Interviewer: What surface does this minibinder cover?

Designer: A patch of helices and loops, mixing polar and hydrophobic side chains, on an SGNH hydrolase-type esterase domain-containing protein from Chlamydomonadales. All structures and binding effects here are computed, not measured.

Interviewer: The target sequence is: MHILAFGDSLTEGYYNHGTQFHPYAIKLQQLLLQNGYSVKLEQRGESGELVTRSMVNRLPALLRESEARGVKYGWVIILGGINDLGWHKEPAEVWAGLRQMYEAVGRHGAQALALTCMETAYQLGDEKRVELNNLIRTAPAEFPHVKLLDLEKALPFPRDKSDPAAVAEWDDGLHLSPAGYDHMGALIYGALSAHLGPEARG

The 73-residue starting binder is: DDFDDFLRLIFEEFDEAIESGDKEKFEDALKVVDEMAEALNRSSSSDGKDLARRLEKIADEYRVMFLMEFGNI

Predicted complex (target, then binder):
Amino acid sequence: MHILAFGDSLTEGYYNHGTQFHPYAIKLQQLLLQNGYSVKLEQRGESGELVTRSMVNRLPALLRESEARGVKYGWVIILGGINDLGWHKEPAEVWAGLRQMYEAVGRHGAQALALTCMETAYQLGDEKRVELNNLIRTAPAEFPHVKLLDLEKALPFPRDKSDPAAVAEWDDGLHLSPAGYDHMGALIYGALSAHLGPEARG
Amino acid sequence: DDFDDFLRLIFEEFDEAIESGDKEKFEDALKVVDEMAEALNRSSSSDGKDLARRLEKIADEYRVMFLMEFGNI
Repeated sequence: MHILAFGDSLTEGYYNHGTQFHPYAIKLQQLLLQNGYSVKLEQRGESGELVTRSMVNRLPALLRESEARGVKYGWVIILGGINDLGWHKEPAEVWAGLRQMYEAVGRHGAQALALTCMETAYQLGDEKRVELNNLIRTAPAEFPHVKLLDLEKALPFPRDKSDPAAVAEWDDGLHLSPAGYDHMGALIYGALSAHLGPEARG
Repeated sequence: DDFDDFLRLIFEEFDEAIESGDKEKFEDALKVVDEMAEALNRSSSSDGKDLARRLEKIADEYRVMFLMEFGNI
């Protein structure tokens, strides 16, 4: 089975000012292999990308290119929208882009794991992120091939600095450290493995 | 090399601006990065364009952090 990890800097694993990368796909692949899954995981995060500008075009293109190579993804993991919100895009516009991406995954014949956007140090309690995440949470009801990981709730920004392990999972307040990306990978493994059938096992 | 020295200096400026909440220092650092990326984009070499892309990605991430921290949203 082929799995595509698609998104922006949080999928690419950006840390240390953008000079180093530690994608969540590293830990996710480790856990899949350790638990007897026979999968090929491809990481396609691009730092700086917006859903509304780049991702809506890049994802369908990647899916067409994979088909031309004889590669069919069983699952596409989608994390996007935080850059759009930083550029003051309205949640409804970002959601329309995400819906187009979910539709493209469905046309490819794959399932999608939709992730909500995490909090950041800079905009704790941001109403637009909450609104966008509420829209993302509706994706499974609208799209039978879409499943949810509520990453906002599962990997909260550590407002209480008394837990040094939680603090250490964040790099610059927007991006994670390698430990944080490994934690994200483990959370994604848990959400994804609940939906994997015997065809994913070797 | 000169590019690595530039990165080290600009990252120090970003770190200090974030830690102190200094909006003007952050803005000045972004302007310096944007100017360097523009200069590298005028290069006809593939190396200059690759460096410009790297700077543009870094600047985009910092610009998002700036807008979140100091933007009037």

How is binding affected by the binder replacement p.Tyr62Trp?

Designer: Negatively, by prediction. Tyr62, in the binder's third helix, hydrogen-bonds to target His17. Tryptophan only grazes His17 and Tyr14, so the lost bond probably matters.

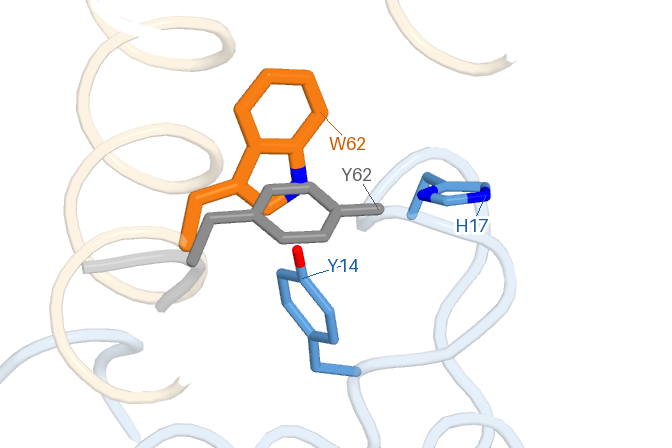
Replacement p.Tyr62Trp near Tyr14 and His17, with the old side chain gray, the new one orange and target residues blue. Only one of the repeated predictions is pictured each time, with dashes for its possible hydrogen bonds; the text goes by what most predictions agree on, which may be fewer bonds.

Interviewer: Would p.Met68Phe be expected to raise or lower binding?

Designer: Raise it, most likely. This third-helix position keeps target Ile82, Gly86 and Tyr122, and trades Thr120 and Gln123 for Leu85 and Leu124. The ring plausibly fills this hydrophobic site better. Binder Lys57 and Glu61 also gain contact with target Ser47. This mutant becomes the incumbent, the design that further replacements build on.

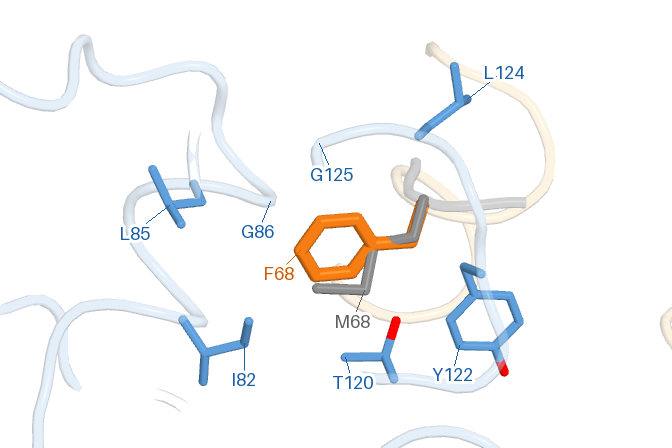
Replacement p.Met68Phe among target Ile82, Leu85, Gly86, Tyr122 and Leu124.

Interviewer: Does p.Lys49Leu/p.Glu69Ala reduce binding?

Designer: No, predicted binding holds, and the incumbent stays. Both sit in the third helix. Position 49 has no stable target contact either way, and alanine at 69 still meets target Tyr122, suggesting that the glutamate's charge is dispensable.

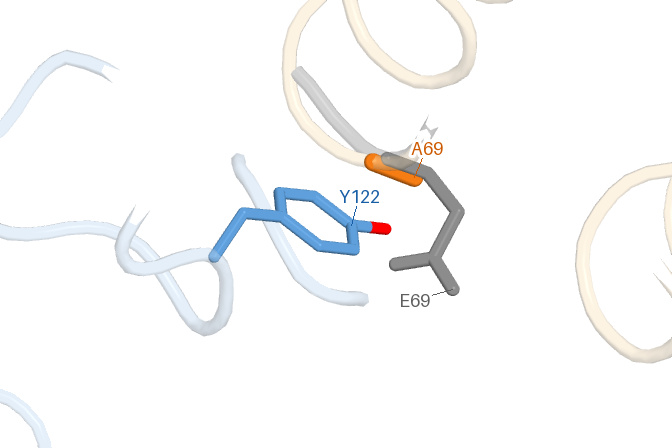
Replacement p.Glu69Ala beside target Tyr122.

Interviewer: Is the p.Phe11Pro/p.Lys57Arg mutant worse at binding than the incumbent?

Designer: Yes, it is predicted to be worse. Proline keeps target His17 but loses Thr19, and may distort the binder's first helix. Arginine keeps Lys57's salt bridge to target Glu46, loses the one to Glu12, and hydrogen-bonds to the Ser47 backbone. Either replacement could be responsible.

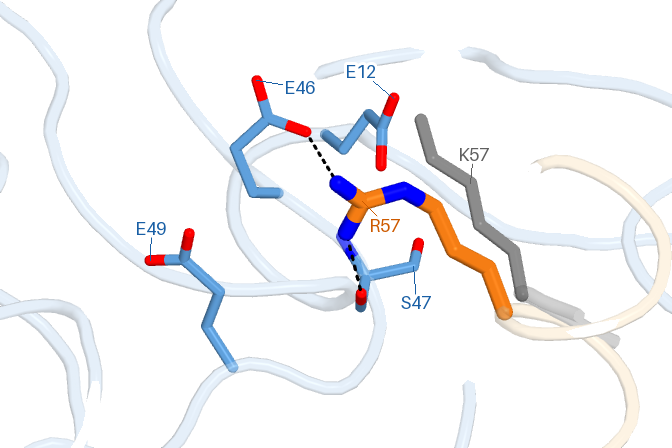
Replacement p.Lys57Arg near target Glu12, Glu46 and Ser47.

Interviewer: How does p.Leu7Ile/p.Phe70Val affect binding?

Designer: It doesn't, really, in the predictions, so neither is kept. First-helix Ile7 leans on target Thr19, which leucine only skims, while position 70 still brushes target Leu124. Binder Val64 gains target Trp87, but binder Phe11 and Glu61 lose Thr19 and Ser47, respectively. These shifts may cancel.

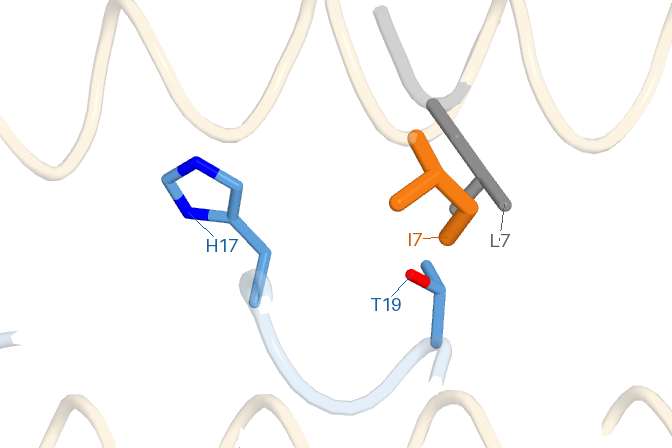
Replacement p.Leu7Ile near target His17 and Thr19.

Interviewer: Should p.Lys57Glu/p.Ile73Val raise or lower binding?

Designer: Lower it sharply, the predictions say. Glutamate at 57 forfeits the salt bridges to target Glu12 and Glu46 and puts negative charge near them. At the binder's tip, Val73 meets target His88, whereas isoleucine grazes Trp87. Charge repulsion is plausible, though the pair doesn't isolate it.

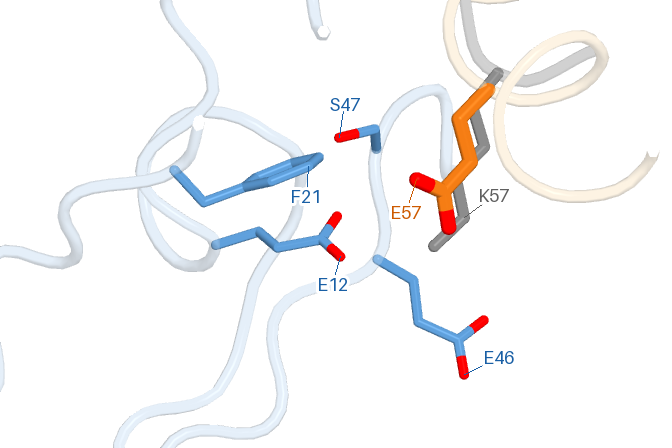
Replacement p.Lys57Glu near target Glu12, Glu46 and Ser47.

Interviewer: Does p.Asp60Thr reduce binding?

Designer: No, modelled binding holds. In the third helix, threonine rests against target Gly48, which aspartate hardly reaches. That contact apparently adds little, and Asp60 stays.

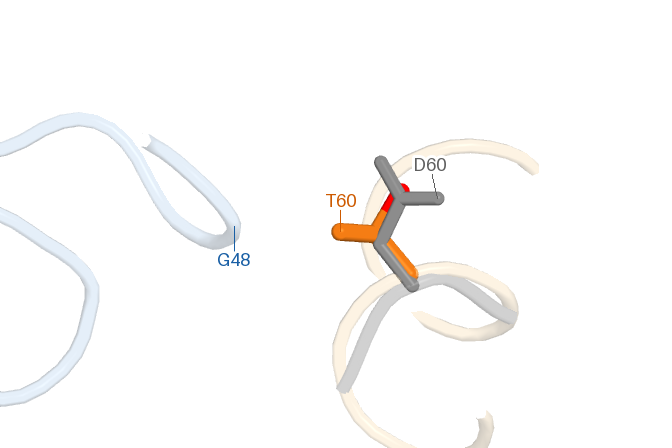
Replacement p.Asp60Thr beside target Gly48.

Interviewer: Is p.Leu67Asp/p.Phe70Tyr a worse binder than the incumbent?

Designer: Yes, it is computed to be worse. Third-helix Leu67 lies against target Gly86 and Trp87, while aspartate only skims Gly86 and His88. Position 70 loses its faint touch on target Leu124, and binder Glu61 loses target Ser47. A charge probably suits the tryptophan's face poorly, but the tyrosine may contribute too.

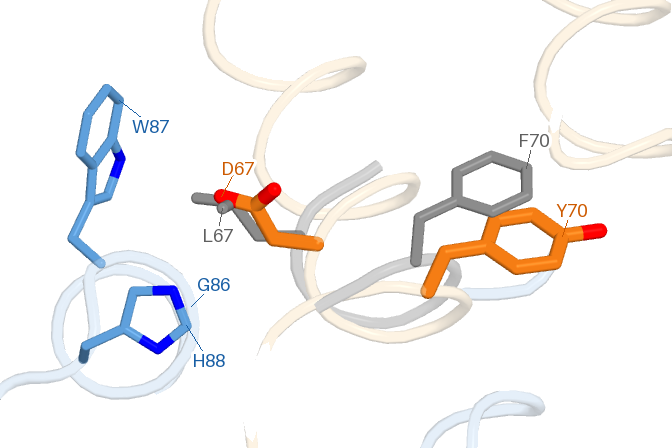
Replacements p.Leu67Asp/p.Phe70Tyr with target Gly86, Trp87 and His88.

Interviewer: How is binding affected by p.Glu69Tyr?

Designer: Very negatively, by prediction. Position 69 still touches target Tyr122, but binder Met65 loses that residue, Phe68 loses target Leu85, and Lys57 loses target Ser47. Since alanine is tolerated here in a pair, the bulky ring may be pushing its neighbours out of place.

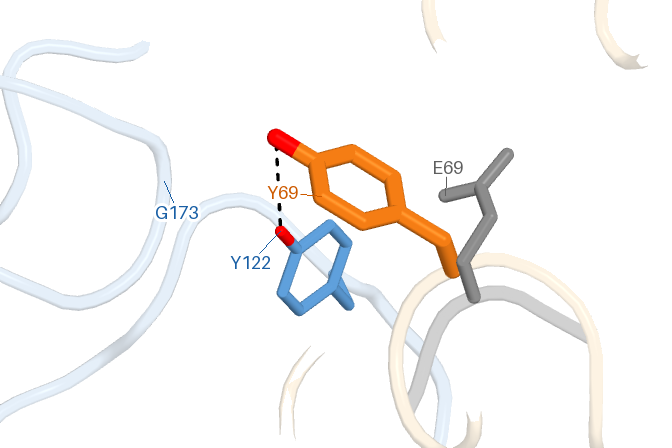
Replacement p.Glu69Tyr near target Tyr122 and Gly173.

Interviewer: Would p.Asp15Asn/p.Gly71Phe be expected to raise or lower binding?

Designer: Lower it greatly, most likely. In the incumbent, first-helix Asp15 grazes target His17, and the backbone of loop residue Gly71 hydrogen-bonds to target His88. The mutant cannot be placed reliably, so its contacts offer no explanation. The loop may need glycine's flexibility, but neither replacement is isolated.

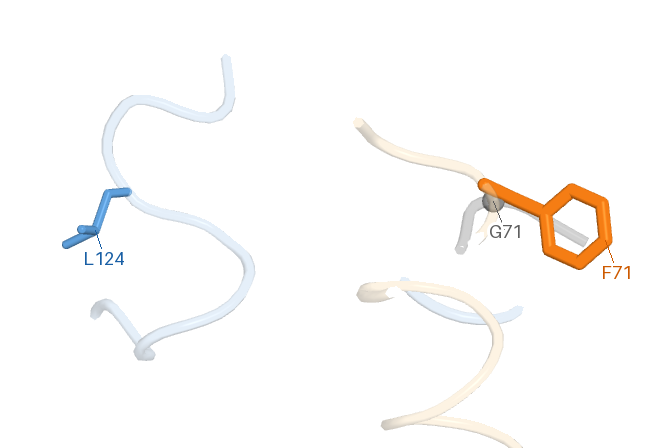
Replacement p.Gly71Phe near target Leu124.

Interviewer: Does p.Phe11Gln reduce binding?

Designer: Yes, it reduces predicted binding. Glutamine stays against target His17 and adds a hydrogen bond to it, but loses Thr19. The position may prefer a hydrophobic side chain, even over one that offers a new bond.

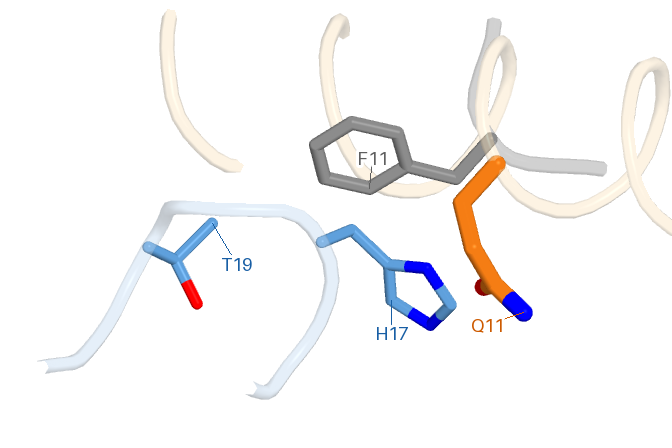
Replacement p.Phe11Gln beside target His17 and Thr19.

Interviewer: Is the p.Ile58Met mutant worse than the incumbent?

Designer: Yes, its expected binding is weaker, so Ile58 stays. This third-helix isoleucine sits against target Gly18, whereas methionine only brushes Tyr14 and His17. With the present neighbours, the flexible chain seems to fit less snugly.

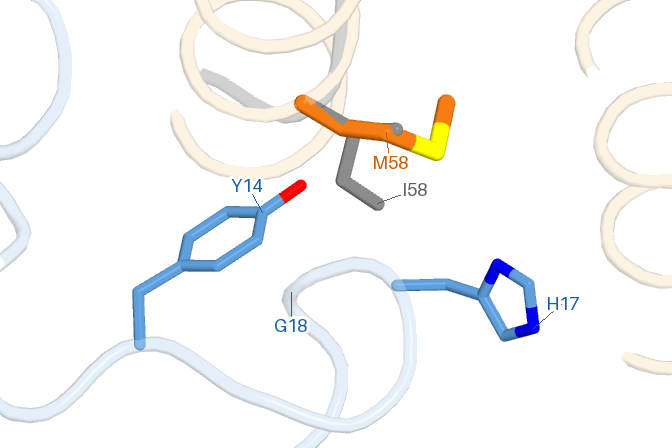
Replacement p.Ile58Met near target Tyr14, His17 and Gly18.

Interviewer: What does p.Phe68Val do to binding?

Designer: It is predicted to harm it severely. Phe68 nestles among target Ile82, Leu85, Gly86, Tyr122 and Leu124, and with valine no dependable bound arrangement emerges. Valine is probably too short for a site that methionine and phenylalanine both reach.

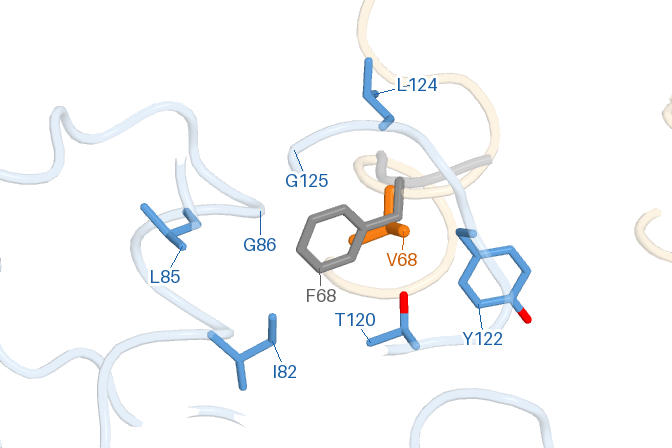
Replacement p.Phe68Val among target Ile82, Leu85, Gly86, Tyr122 and Leu124.

Interviewer: Would p.Leu7Met raise or lower binding?

Designer: Neither; computed binding is about the same, and Leu7 stays. Methionine gives up a marginal contact with target Thr19. Like the earlier isoleucine, it suggests that this position contributes little.

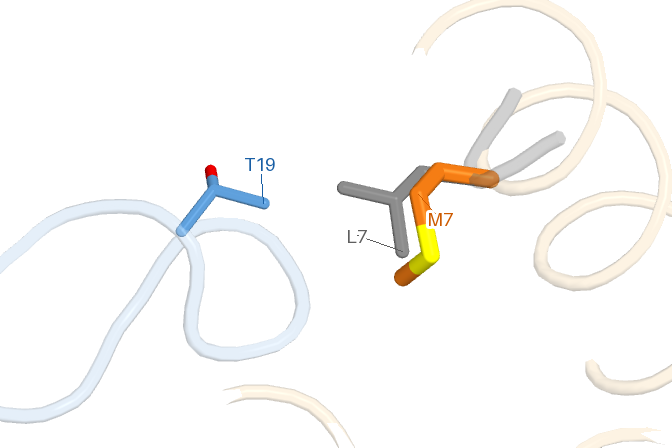
Replacement p.Leu7Met near target Thr19.

Interviewer: Does p.Glu61Tyr reduce binding?

Designer: Yes, the predicted loss is large. Third-helix Glu61 hydrogen-bonds to target Ser9, His175 and the Gly48 backbone, and lies against Tyr14 and Ser47. The mutant's placement is uncertain, but a bulky, neutral ring presumably cannot reproduce the carboxylate's network.

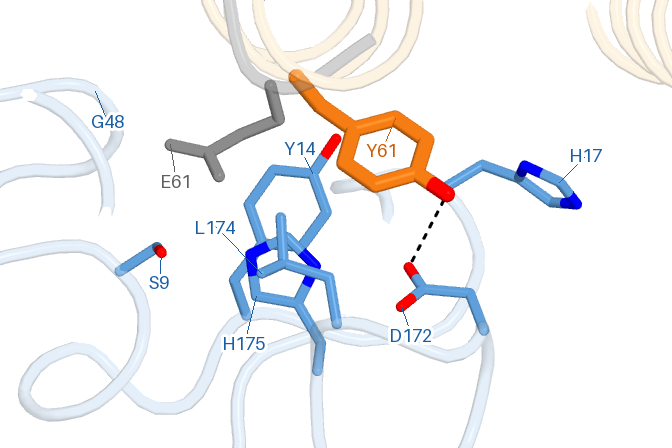
Replacement p.Glu61Tyr among target Ser9, Tyr14, Gly48 and His175.

Interviewer: Is p.Arg63Ile worse at binding than the incumbent?

Designer: No, it is predicted to be better, and it becomes the incumbent, retaining Phe68. Both side chains meet target Trp87 from the third helix, so the contacts don't explain the gain. A compact, uncharged group may simply suit the indole ring better.

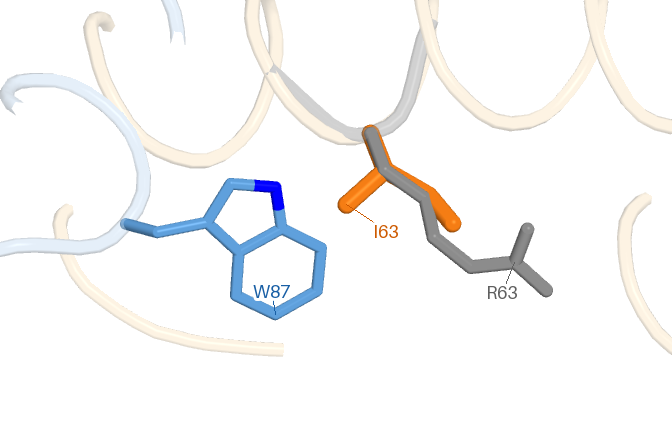
Replacement p.Arg63Ile beside target Trp87.

Interviewer: How is binding affected by p.Phe11Ile/p.Val32Ala?

Designer: Very negatively, in the predictions, with no trustworthy placement on the target. Phe11 contacts target His17 and Thr19, while second-helix Val32 has no lasting target contact. Shrinking the valine might loosen the binder's own fold, but the two effects aren't separated here.

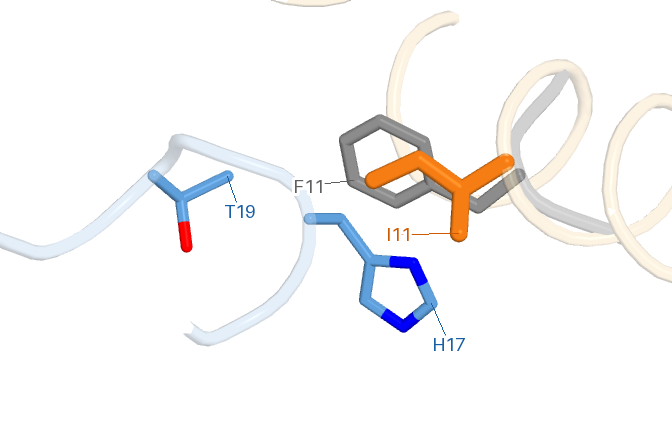
Replacement p.Phe11Ile near target His17 and Thr19, with the mutant laid onto the earlier design's pose.

Interviewer: Would p.Phe11Ile/p.Ile58Met be expected to raise or lower binding?

Designer: Raise it, most likely, and both are kept. Ile11 holds target His17 but loses Thr19, and Met58 again trades target Gly18 for glancing contact with Tyr14 and His17. Elsewhere, binder Arg53 gains a salt bridge to target Glu46, and binder Asp60 settles against target Gly48.

Earlier, Met58 alone and Ile11 with Ala32 both lower predicted binding, so context appears to matter. The pair may let the helices seat differently, although the local contacts don't explain the gain, and the lone Met58 mutant also lacks Ile63.

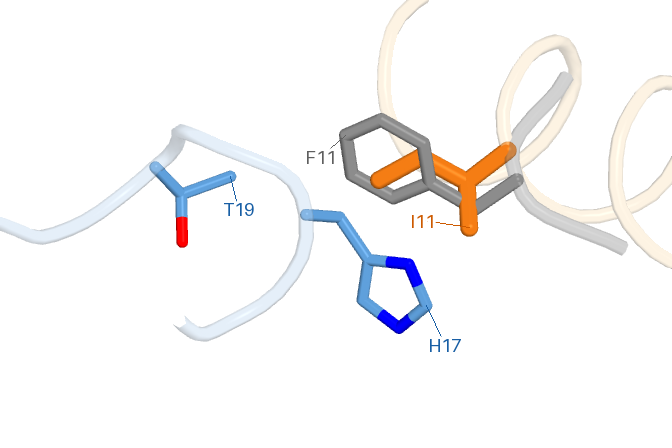
Replacement p.Phe11Ile beside target His17 and Thr19.

Interviewer: Which design is best overall?

Designer: That one, p.Phe11Ile/p.Ile58Met/p.Arg63Ile/p.Met68Phe. It is predicted to bind far better than the start, with a confidently modelled interface. Its sequence is: DDFDDFLRLIIEEFDEAIESGDKEKFEDALKVVDEMAEALNRSSSSDGKDLARRLEKMADEYIVMFLFEFGNI

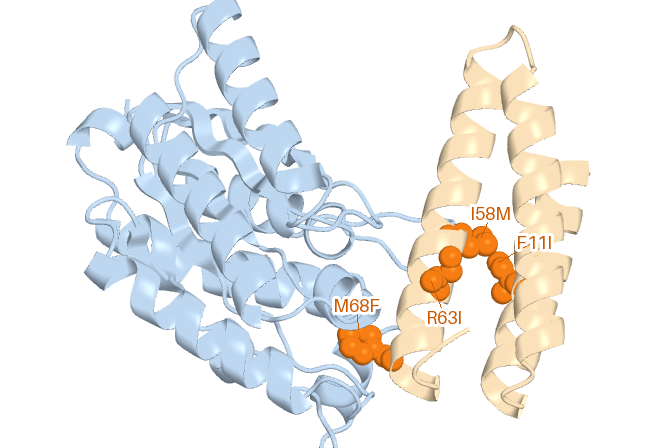
The whole final complex, with the target pale blue, the binder pale orange and side chains that differ from the start as orange spheres.

Interviewer: What does this target want from a binder?

Designer: The predictions favor an interface carried mainly by the third helix. Its polar contacts call for glutamate at 61, bonding to target Ser9, His175 and Gly48, and tyrosine at 62 for target His17. Positive charge from binder Lys57 and Arg53 complements the target's acidic Glu12 and Glu46 region.

For hydrophobic contact, they favor phenylalanine at 68, among target Ile82, Leu85 and Tyr122, with binder Met65 nearby, and isoleucine at 63 and leucine at 67 against target Trp87. In the first helix, they favor a hydrophobic residue at 11 facing target His17, with isoleucine helping only in the company of Met58. Binder positions 7, 49 and 60 appear more tolerant.

They disfavor a short side chain at 68, tyrosine at 61 or 69, tryptophan at 62 and glutamine at 11. On the less certain evidence of paired replacements, they also argue against acids at 57 or 67, proline at 11, a smaller residue at 32 and bulk in place of Gly71.